# Mutating a nanobody against an XRE family transcriptional regulator

Target, an XRE family transcriptional regulator: MKTAIDERILSLPRYLKKNGKIKRIQEFYDEVGISKQRFNKIKKQDISDINAHFTVEQIHKIGKAYDIDFNWIFGRADAEIKTKSKQ

Starting nanobody, numbered sequentially along the chain: QVQLQESGGGSVQAGGSLTLSCAASGYGYIPVVMGWFRQAPGKENEGVAAIFTLIGKTTYADSVKGRFTISRDNAKDTVYLRMNSLKPEDTAIYYCASLSSDTETGRFGVYWGQGTQVTVSS

All structures and binding changes here come from a model's predictions for each variant, not from measurements.

## Leu54 to Pro and Leu99 to Ile

How does the nanobody fare with Leu54 to Pro in CDR2 and Leu99 to Ile in CDR3?

Prediction: This mutant is a poorer predicted binder, so the starting design remains the parent. Pro54 still meets target His60, Ile99 adds target Ile73 to Ile5 and Phe74, and binder Trp112 reaches target Arg76. These contacts do not explain the loss, and either mutation could be responsible.

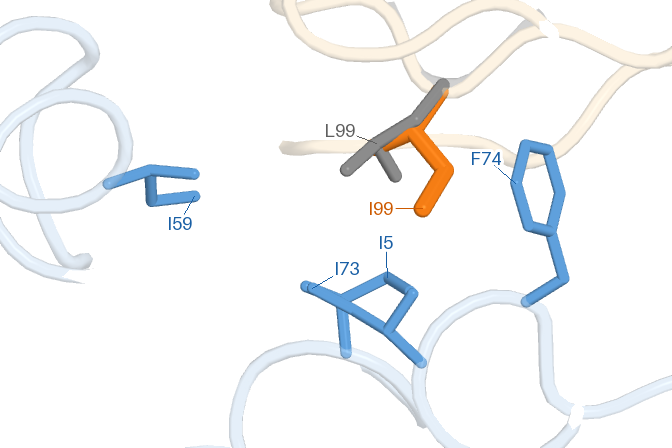
Leu99 to Ile, with the old side chain gray, the new one orange, and target Ile5, Ile59, Ile73 and Phe74 blue. Dashes in these pictures mark polar contacts in a single prediction; the discussion ignores those that don't recur across predictions.

## Ala97 to Thr and Val110 to Ile

What follows from enlarging two CDR3 residues, Ala97 to Thr and Val110 to Ile?

Prediction: Predicted binding is about the same, and the parent stays. Both positions still rest on target Phe74, and 110 keeps target Ile5. Modest growth appears tolerable here.

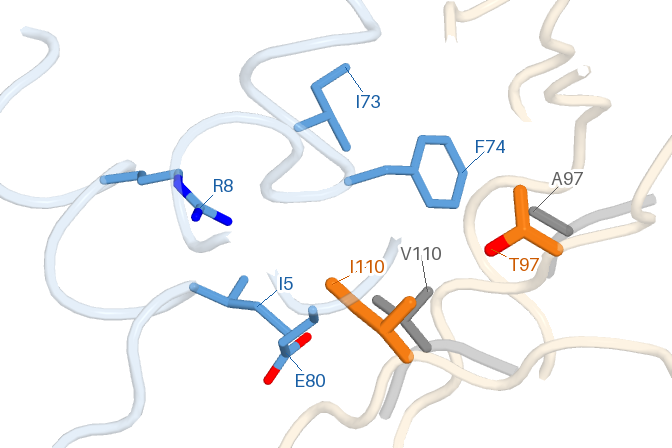
Ala97 to Thr and Val110 to Ile near target Ile5, Ile73 and Phe74.

## Thr59 to Lys and Arg107 to Pro

What do Thr59 to Lys in CDR2 and Arg107 to Pro in CDR3 do together?

Prediction: They are predicted to strengthen binding, and both are carried forward. Lys59 keeps threonine's contact with target Phe70 and adds a salt bridge to target Asp67. Pro107 retains target His53 but gives up arginine's reach to Met1 and Thr3. The charge pair, a stiffer loop or both could account for the gain.

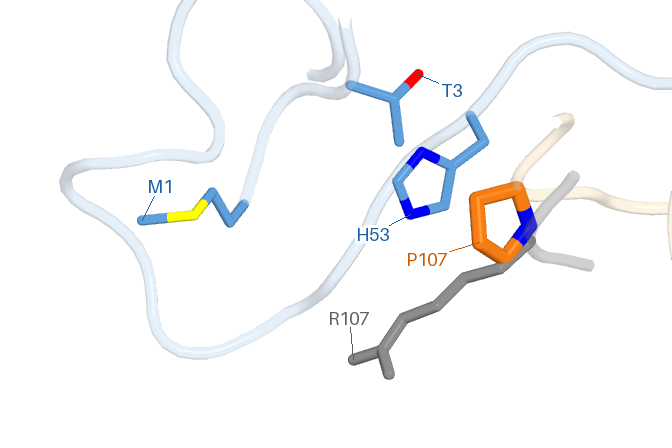
Arg107 to Pro beside target Met1, Thr3 and His53.

## Ala50 to Pro

Does Ala50 to Pro in CDR2 matter?

Prediction: It leaves predicted binding essentially unchanged and is not kept. Proline lies against target Phe70 as alanine did. That ring gains binder Val33 as a neighbour and loses Lys59, perhaps an even trade.

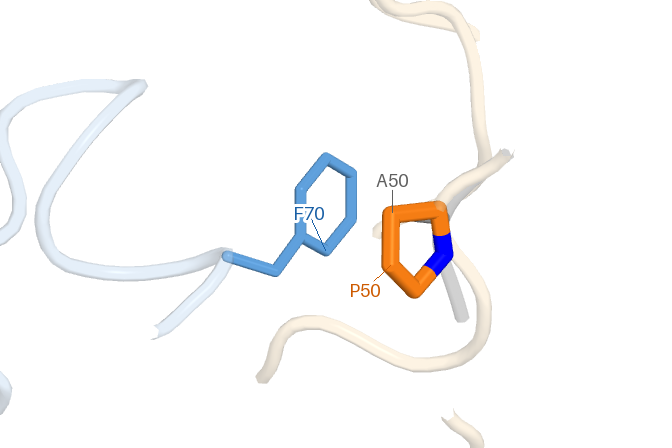
Ala50 to Pro next to target Phe70.

## Pro107 to Asp

What happens when Pro107 to Asp puts a negative charge in CDR3?

Prediction: The mutation is predicted to weaken binding, so proline stays. A hydrogen bond replaces the packing against target His53, while binder Ile30 and Phe108 both lose target Val56. The new bond and contacts gained elsewhere may not repay that lost nonpolar packing.

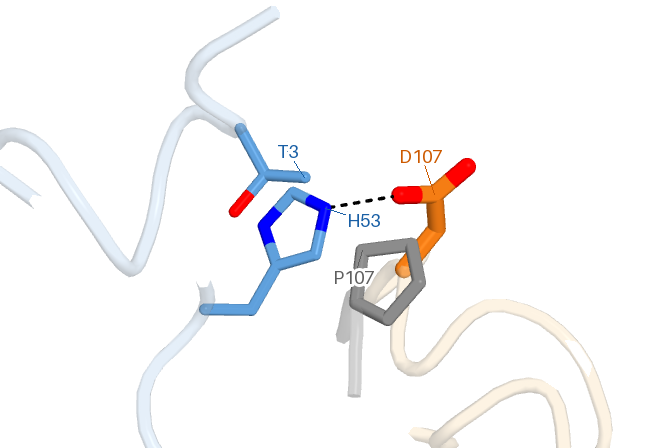
Pro107 to Asp with target Thr3 and His53.

## Phe52 to Trp

How does a larger aromatic ring, Phe52 to Trp in CDR2, perform?

Prediction: The mutant is a better predicted binder and becomes the parent. Phenylalanine lay against target Gly63, and tryptophan reaches target Ile59 as well. Glycine leaves a helix surface open, and the broader ring probably covers it more fully.

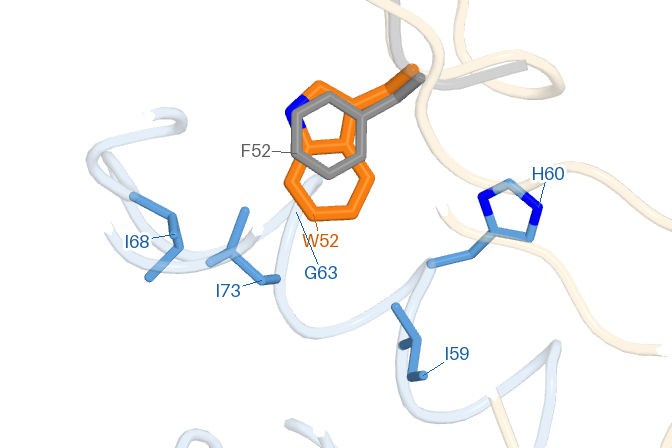
Phe52 to Trp among target Ile59, His60, Gly63 and Ile68.

## Gly109 to Pro

What is the effect of Gly109 to Pro in CDR3?

Prediction: It is predicted to weaken binding greatly and is dropped. Glycine only grazed target Ile5, yet the mutant cannot be placed on the target with confidence. The loop may need a backbone shape that proline's ring forbids.

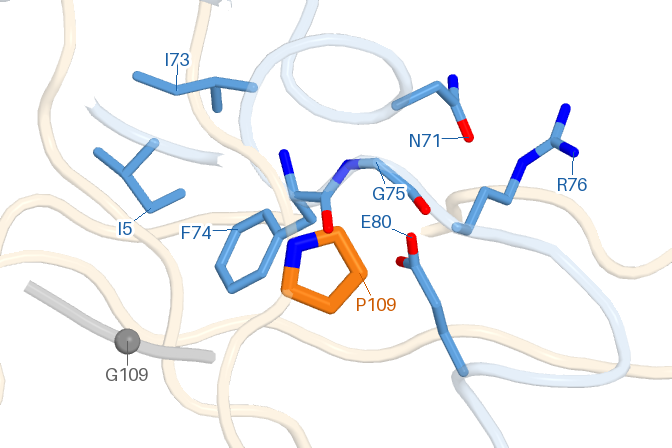
Gly109 to Pro, overlaid on the parent's pose, near target Ile5, Ile73 and Phe74.

## Glu104 to Gln

Does removing a CDR3 charge with Glu104 to Gln make a difference?

Prediction: Expected binding holds level, and Glu104 stays. Either residue makes a backbone-to-backbone hydrogen bond with target Val56, which may be why the charge matters little. Glutamine's added packing against Val56 brings no clear benefit.

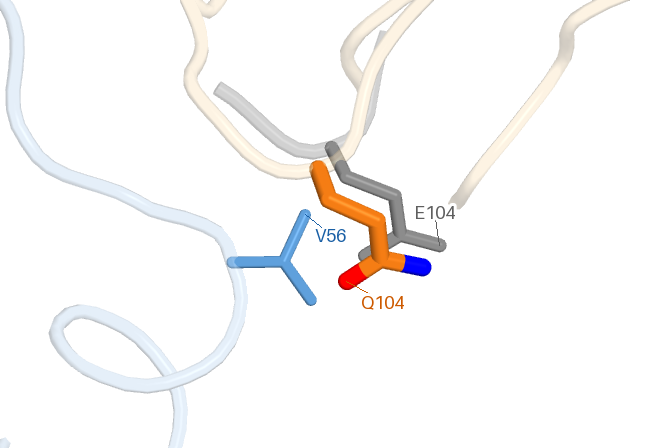
Glu104 to Gln beside target Val56.

## Gly106 to Glu

What comes of Gly106 to Glu in CDR3?

Prediction: The result is a far poorer predicted binder, and glycine is retained. It brushed target His53 and Phe54, whereas glutamate finds no stable partner. Binder Glu104 also loses its backbone bond to target Val56, suggesting that the new side chain displaces the loop.

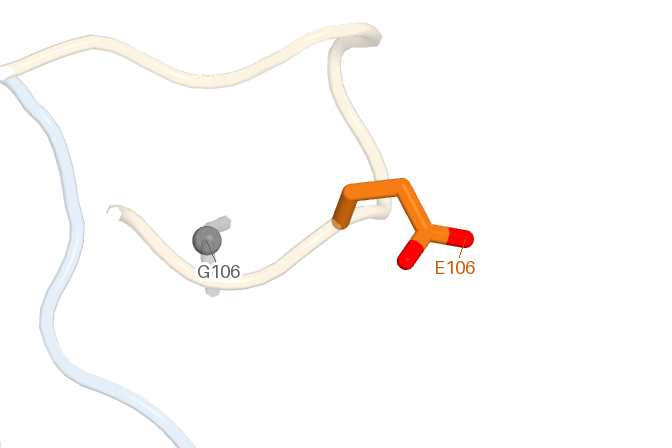
Gly106 to Glu, with the parent overlaid on the mutant's pose and no target residue near enough to draw.

## Val32 to Leu

How does the interface respond to Val32 to Leu in CDR1?

Prediction: This mutation is predicted to weaken binding sharply and is discarded. Valine touched target Val56, Ile59 and His60, but leucine keeps only the latter two. Binder Tyr29 replaces Ile30 against target Val56, so the longer side chain seems to shift CDR1 on the helix.

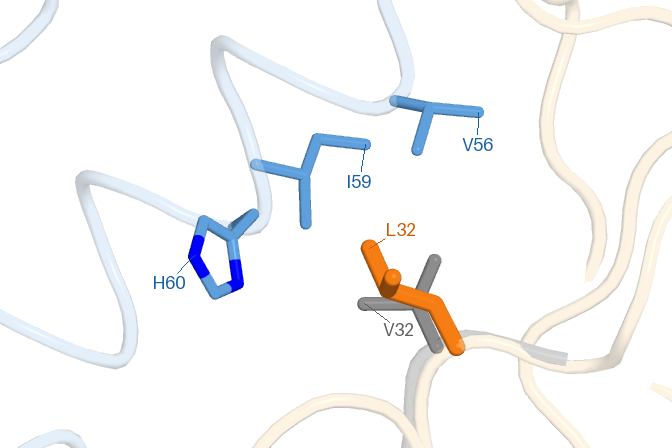
Val32 to Leu against target Val56, Ile59 and His60.

## Val33 to Leu

What does the same exchange do next door in CDR1, as Val33 to Leu?

Prediction: Here it gives a better predicted binder, which becomes the parent. Both residues contact target Phe74, so no new partner explains the gain. Leucine may simply fill the space beside the ring more snugly.

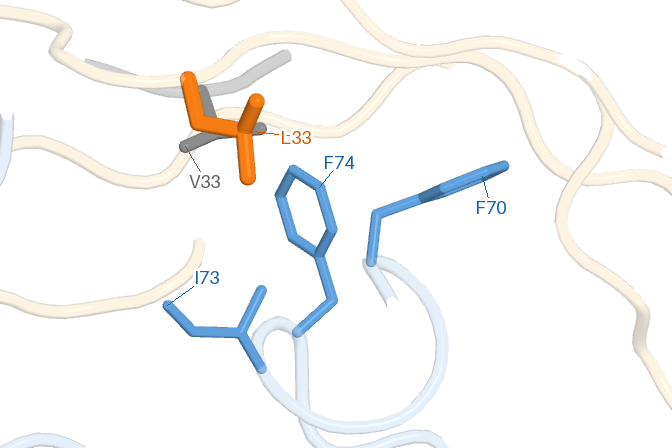
Val33 to Leu near target Phe70, Ile73 and Phe74.

## Ala97 to Met and Val110 to Leu

How do Ala97 to Met and Val110 to Leu fare in CDR3?

Prediction: The pair is predicted to weaken binding severely, and neither is kept. Both original residues sat against target Phe74, while the mutant has no reliable modelled placement. Since Thr97 with Ile110 was tolerated in an earlier parent, crowding by one or both new side chains is plausible.

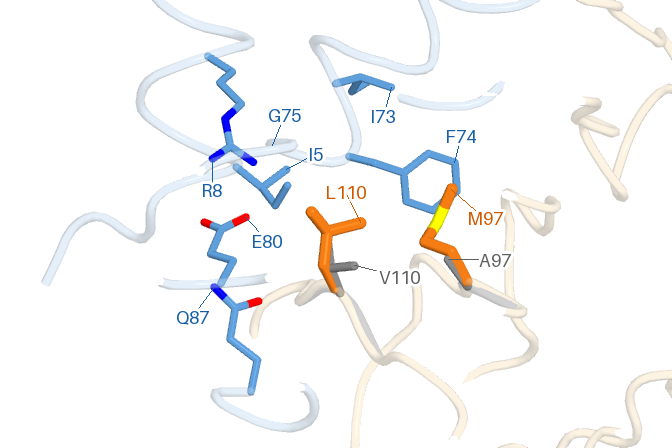
Ala97 to Met and Val110 to Leu, overlaid on the parent's pose, near target Ile5, Ile73 and Phe74.

## Gly35 to Asn

What if Gly35 to Asn adds a polar side chain to CDR1?

Prediction: The mutant is a much poorer predicted binder, so Gly35 stays. Glycine sits at the very edge of contact with target Phe74, and with asparagine the binding arrangement becomes uncertain. There may be no room for an amide beside this nonpolar ring.

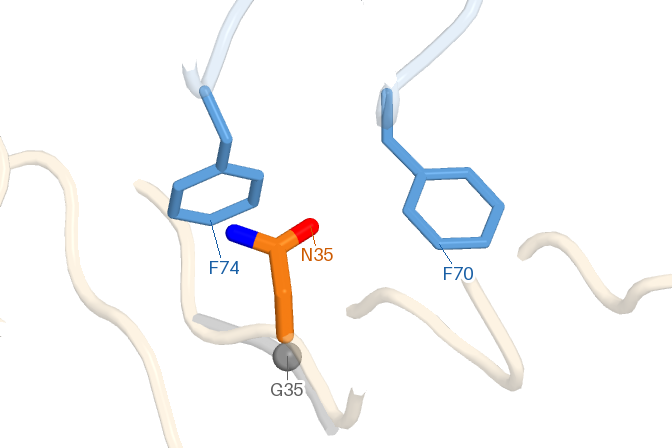
Gly35 to Asn, overlaid on the parent's pose, with target Phe70 and Phe74.

## Leu54 to Phe

How does Leu54 to Phe in CDR2 compare with the parent?

Prediction: The two are comparable predicted binders, and leucine remains. It rests on target His60, which phenylalanine only skims, so close packing here seems to contribute little.

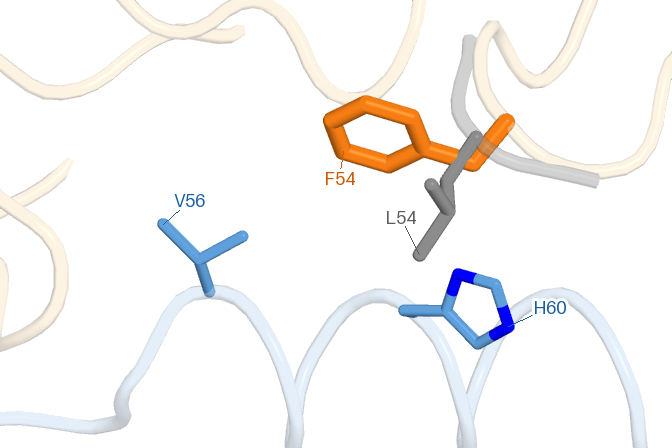
Leu54 to Phe near target Val56 and His60.

## Pro107 to Asn

What does an uncharged polar residue, Pro107 to Asn, do in CDR3?

Prediction: It makes a poorer predicted binder and is set aside. Asparagine keeps the contact with target His53, adds a hydrogen bond to it and reaches target Thr3. However, binder Glu104 loses its backbone bond to target Val56. With aspartate also falling short, proline's value may lie in shaping the loop.

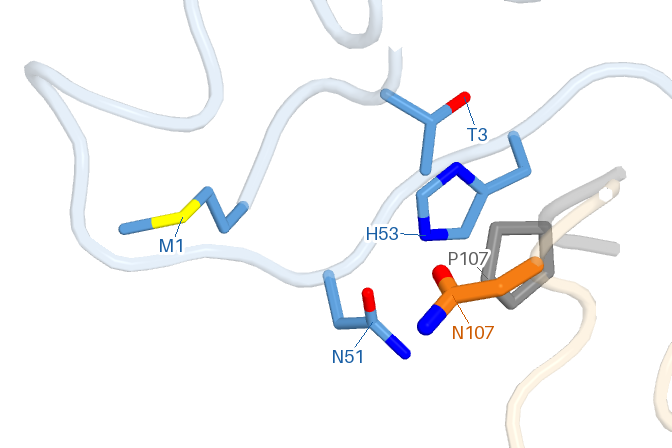
Pro107 to Asn with target Met1, Thr3, Asn51 and His53.

## Ile55 to Pro and Leu99 to Phe

What results from Ile55 to Pro in CDR2 with Leu99 to Phe in CDR3?

Prediction: Together they are predicted to weaken binding greatly, and the parent stands. Pro55 loses isoleucine's contact with target Lys64, and binder Lys57 loses its hydrogen bond to the target Tyr66 backbone. Phe99 adds target Ile59 to Ile5, Ile73 and Phe74, but binder Phe108 leaves Ile5. A distorted CDR2, a crowded CDR3 or both could be responsible.

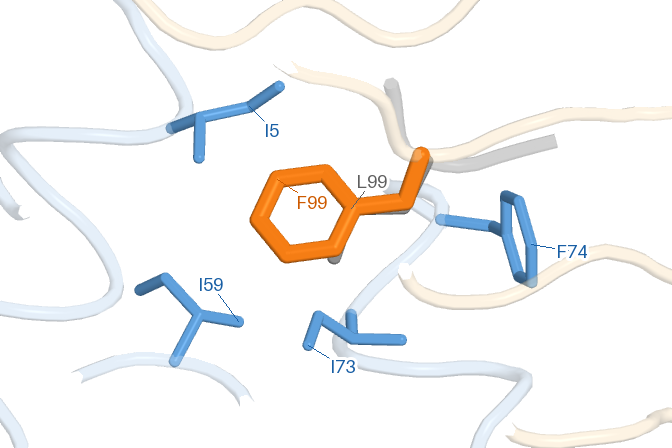
Leu99 to Phe among target Ile5, Ile59, Ile73 and Phe74.

## Val32 to Tyr and Thr53 to Phe

How do two new aromatics fare, Val32 to Tyr in CDR1 and Thr53 to Phe in CDR2?

Prediction: This is a far poorer predicted binder and is not adopted. Tyr32 gains a hydrogen bond to the target Gly63 backbone but loses target Val56, as does binder Ile30. Phe53 has no lasting contact, where threonine grazed target His60. Losing Val56 echoes the Leu32 mutant, although the two mutations here cannot be separated.

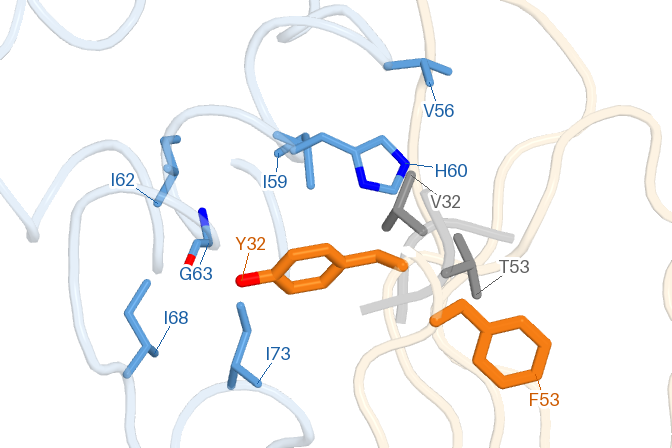
Val32 to Tyr and Thr53 to Phe near target Val56, Ile59, His60 and Gly63.

## What this target wants from a binder

The best design carries Val33 to Leu, Phe52 to Trp, Thr59 to Lys and Arg107 to Pro. It is a far better predicted binder than the start, with a confidently modelled interface.

Final nanobody: QVQLQESGGGSVQAGGSLTLSCAASGYGYIPVLMGWFRQAPGKENEGVAAIWTLIGKTKYADSVKGRFTISRDNAKDTVYLRMNSLKPEDTAIYYCASLSSDTETGPFGVYWGQGTQVTVSS

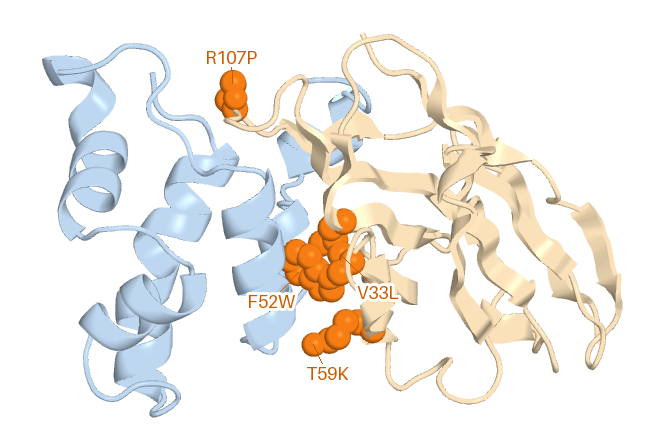
The final complex, with the target pale blue, the binder pale orange and the mutated side chains as orange spheres.

The predictions favor closely fitted nonpolar cover for target Phe70 and Phe74, supplied by binder Leu33, Phe37, Ala50, Ala97, Leu99 and Val110. Along the target helix from Val56 to Lys64, they favor compact Val32 and broad Trp52, with Ile30, Ile55 and Phe108 adding packing and the Glu104 backbone bonding to target Val56. Binder Lys59, which pairs with target Asp67, is favored in combination with Pro107.

They argue against larger residues at binder position 32, Asp or Asn at 107, and the pairs Met97 with Leu110, Pro54 with Ile99, and Pro55 with Phe99. They also favor keeping binder Gly35, Gly106 and Gly109: each hardly touches the target, yet the one replacement tried at each is predicted to weaken binding greatly.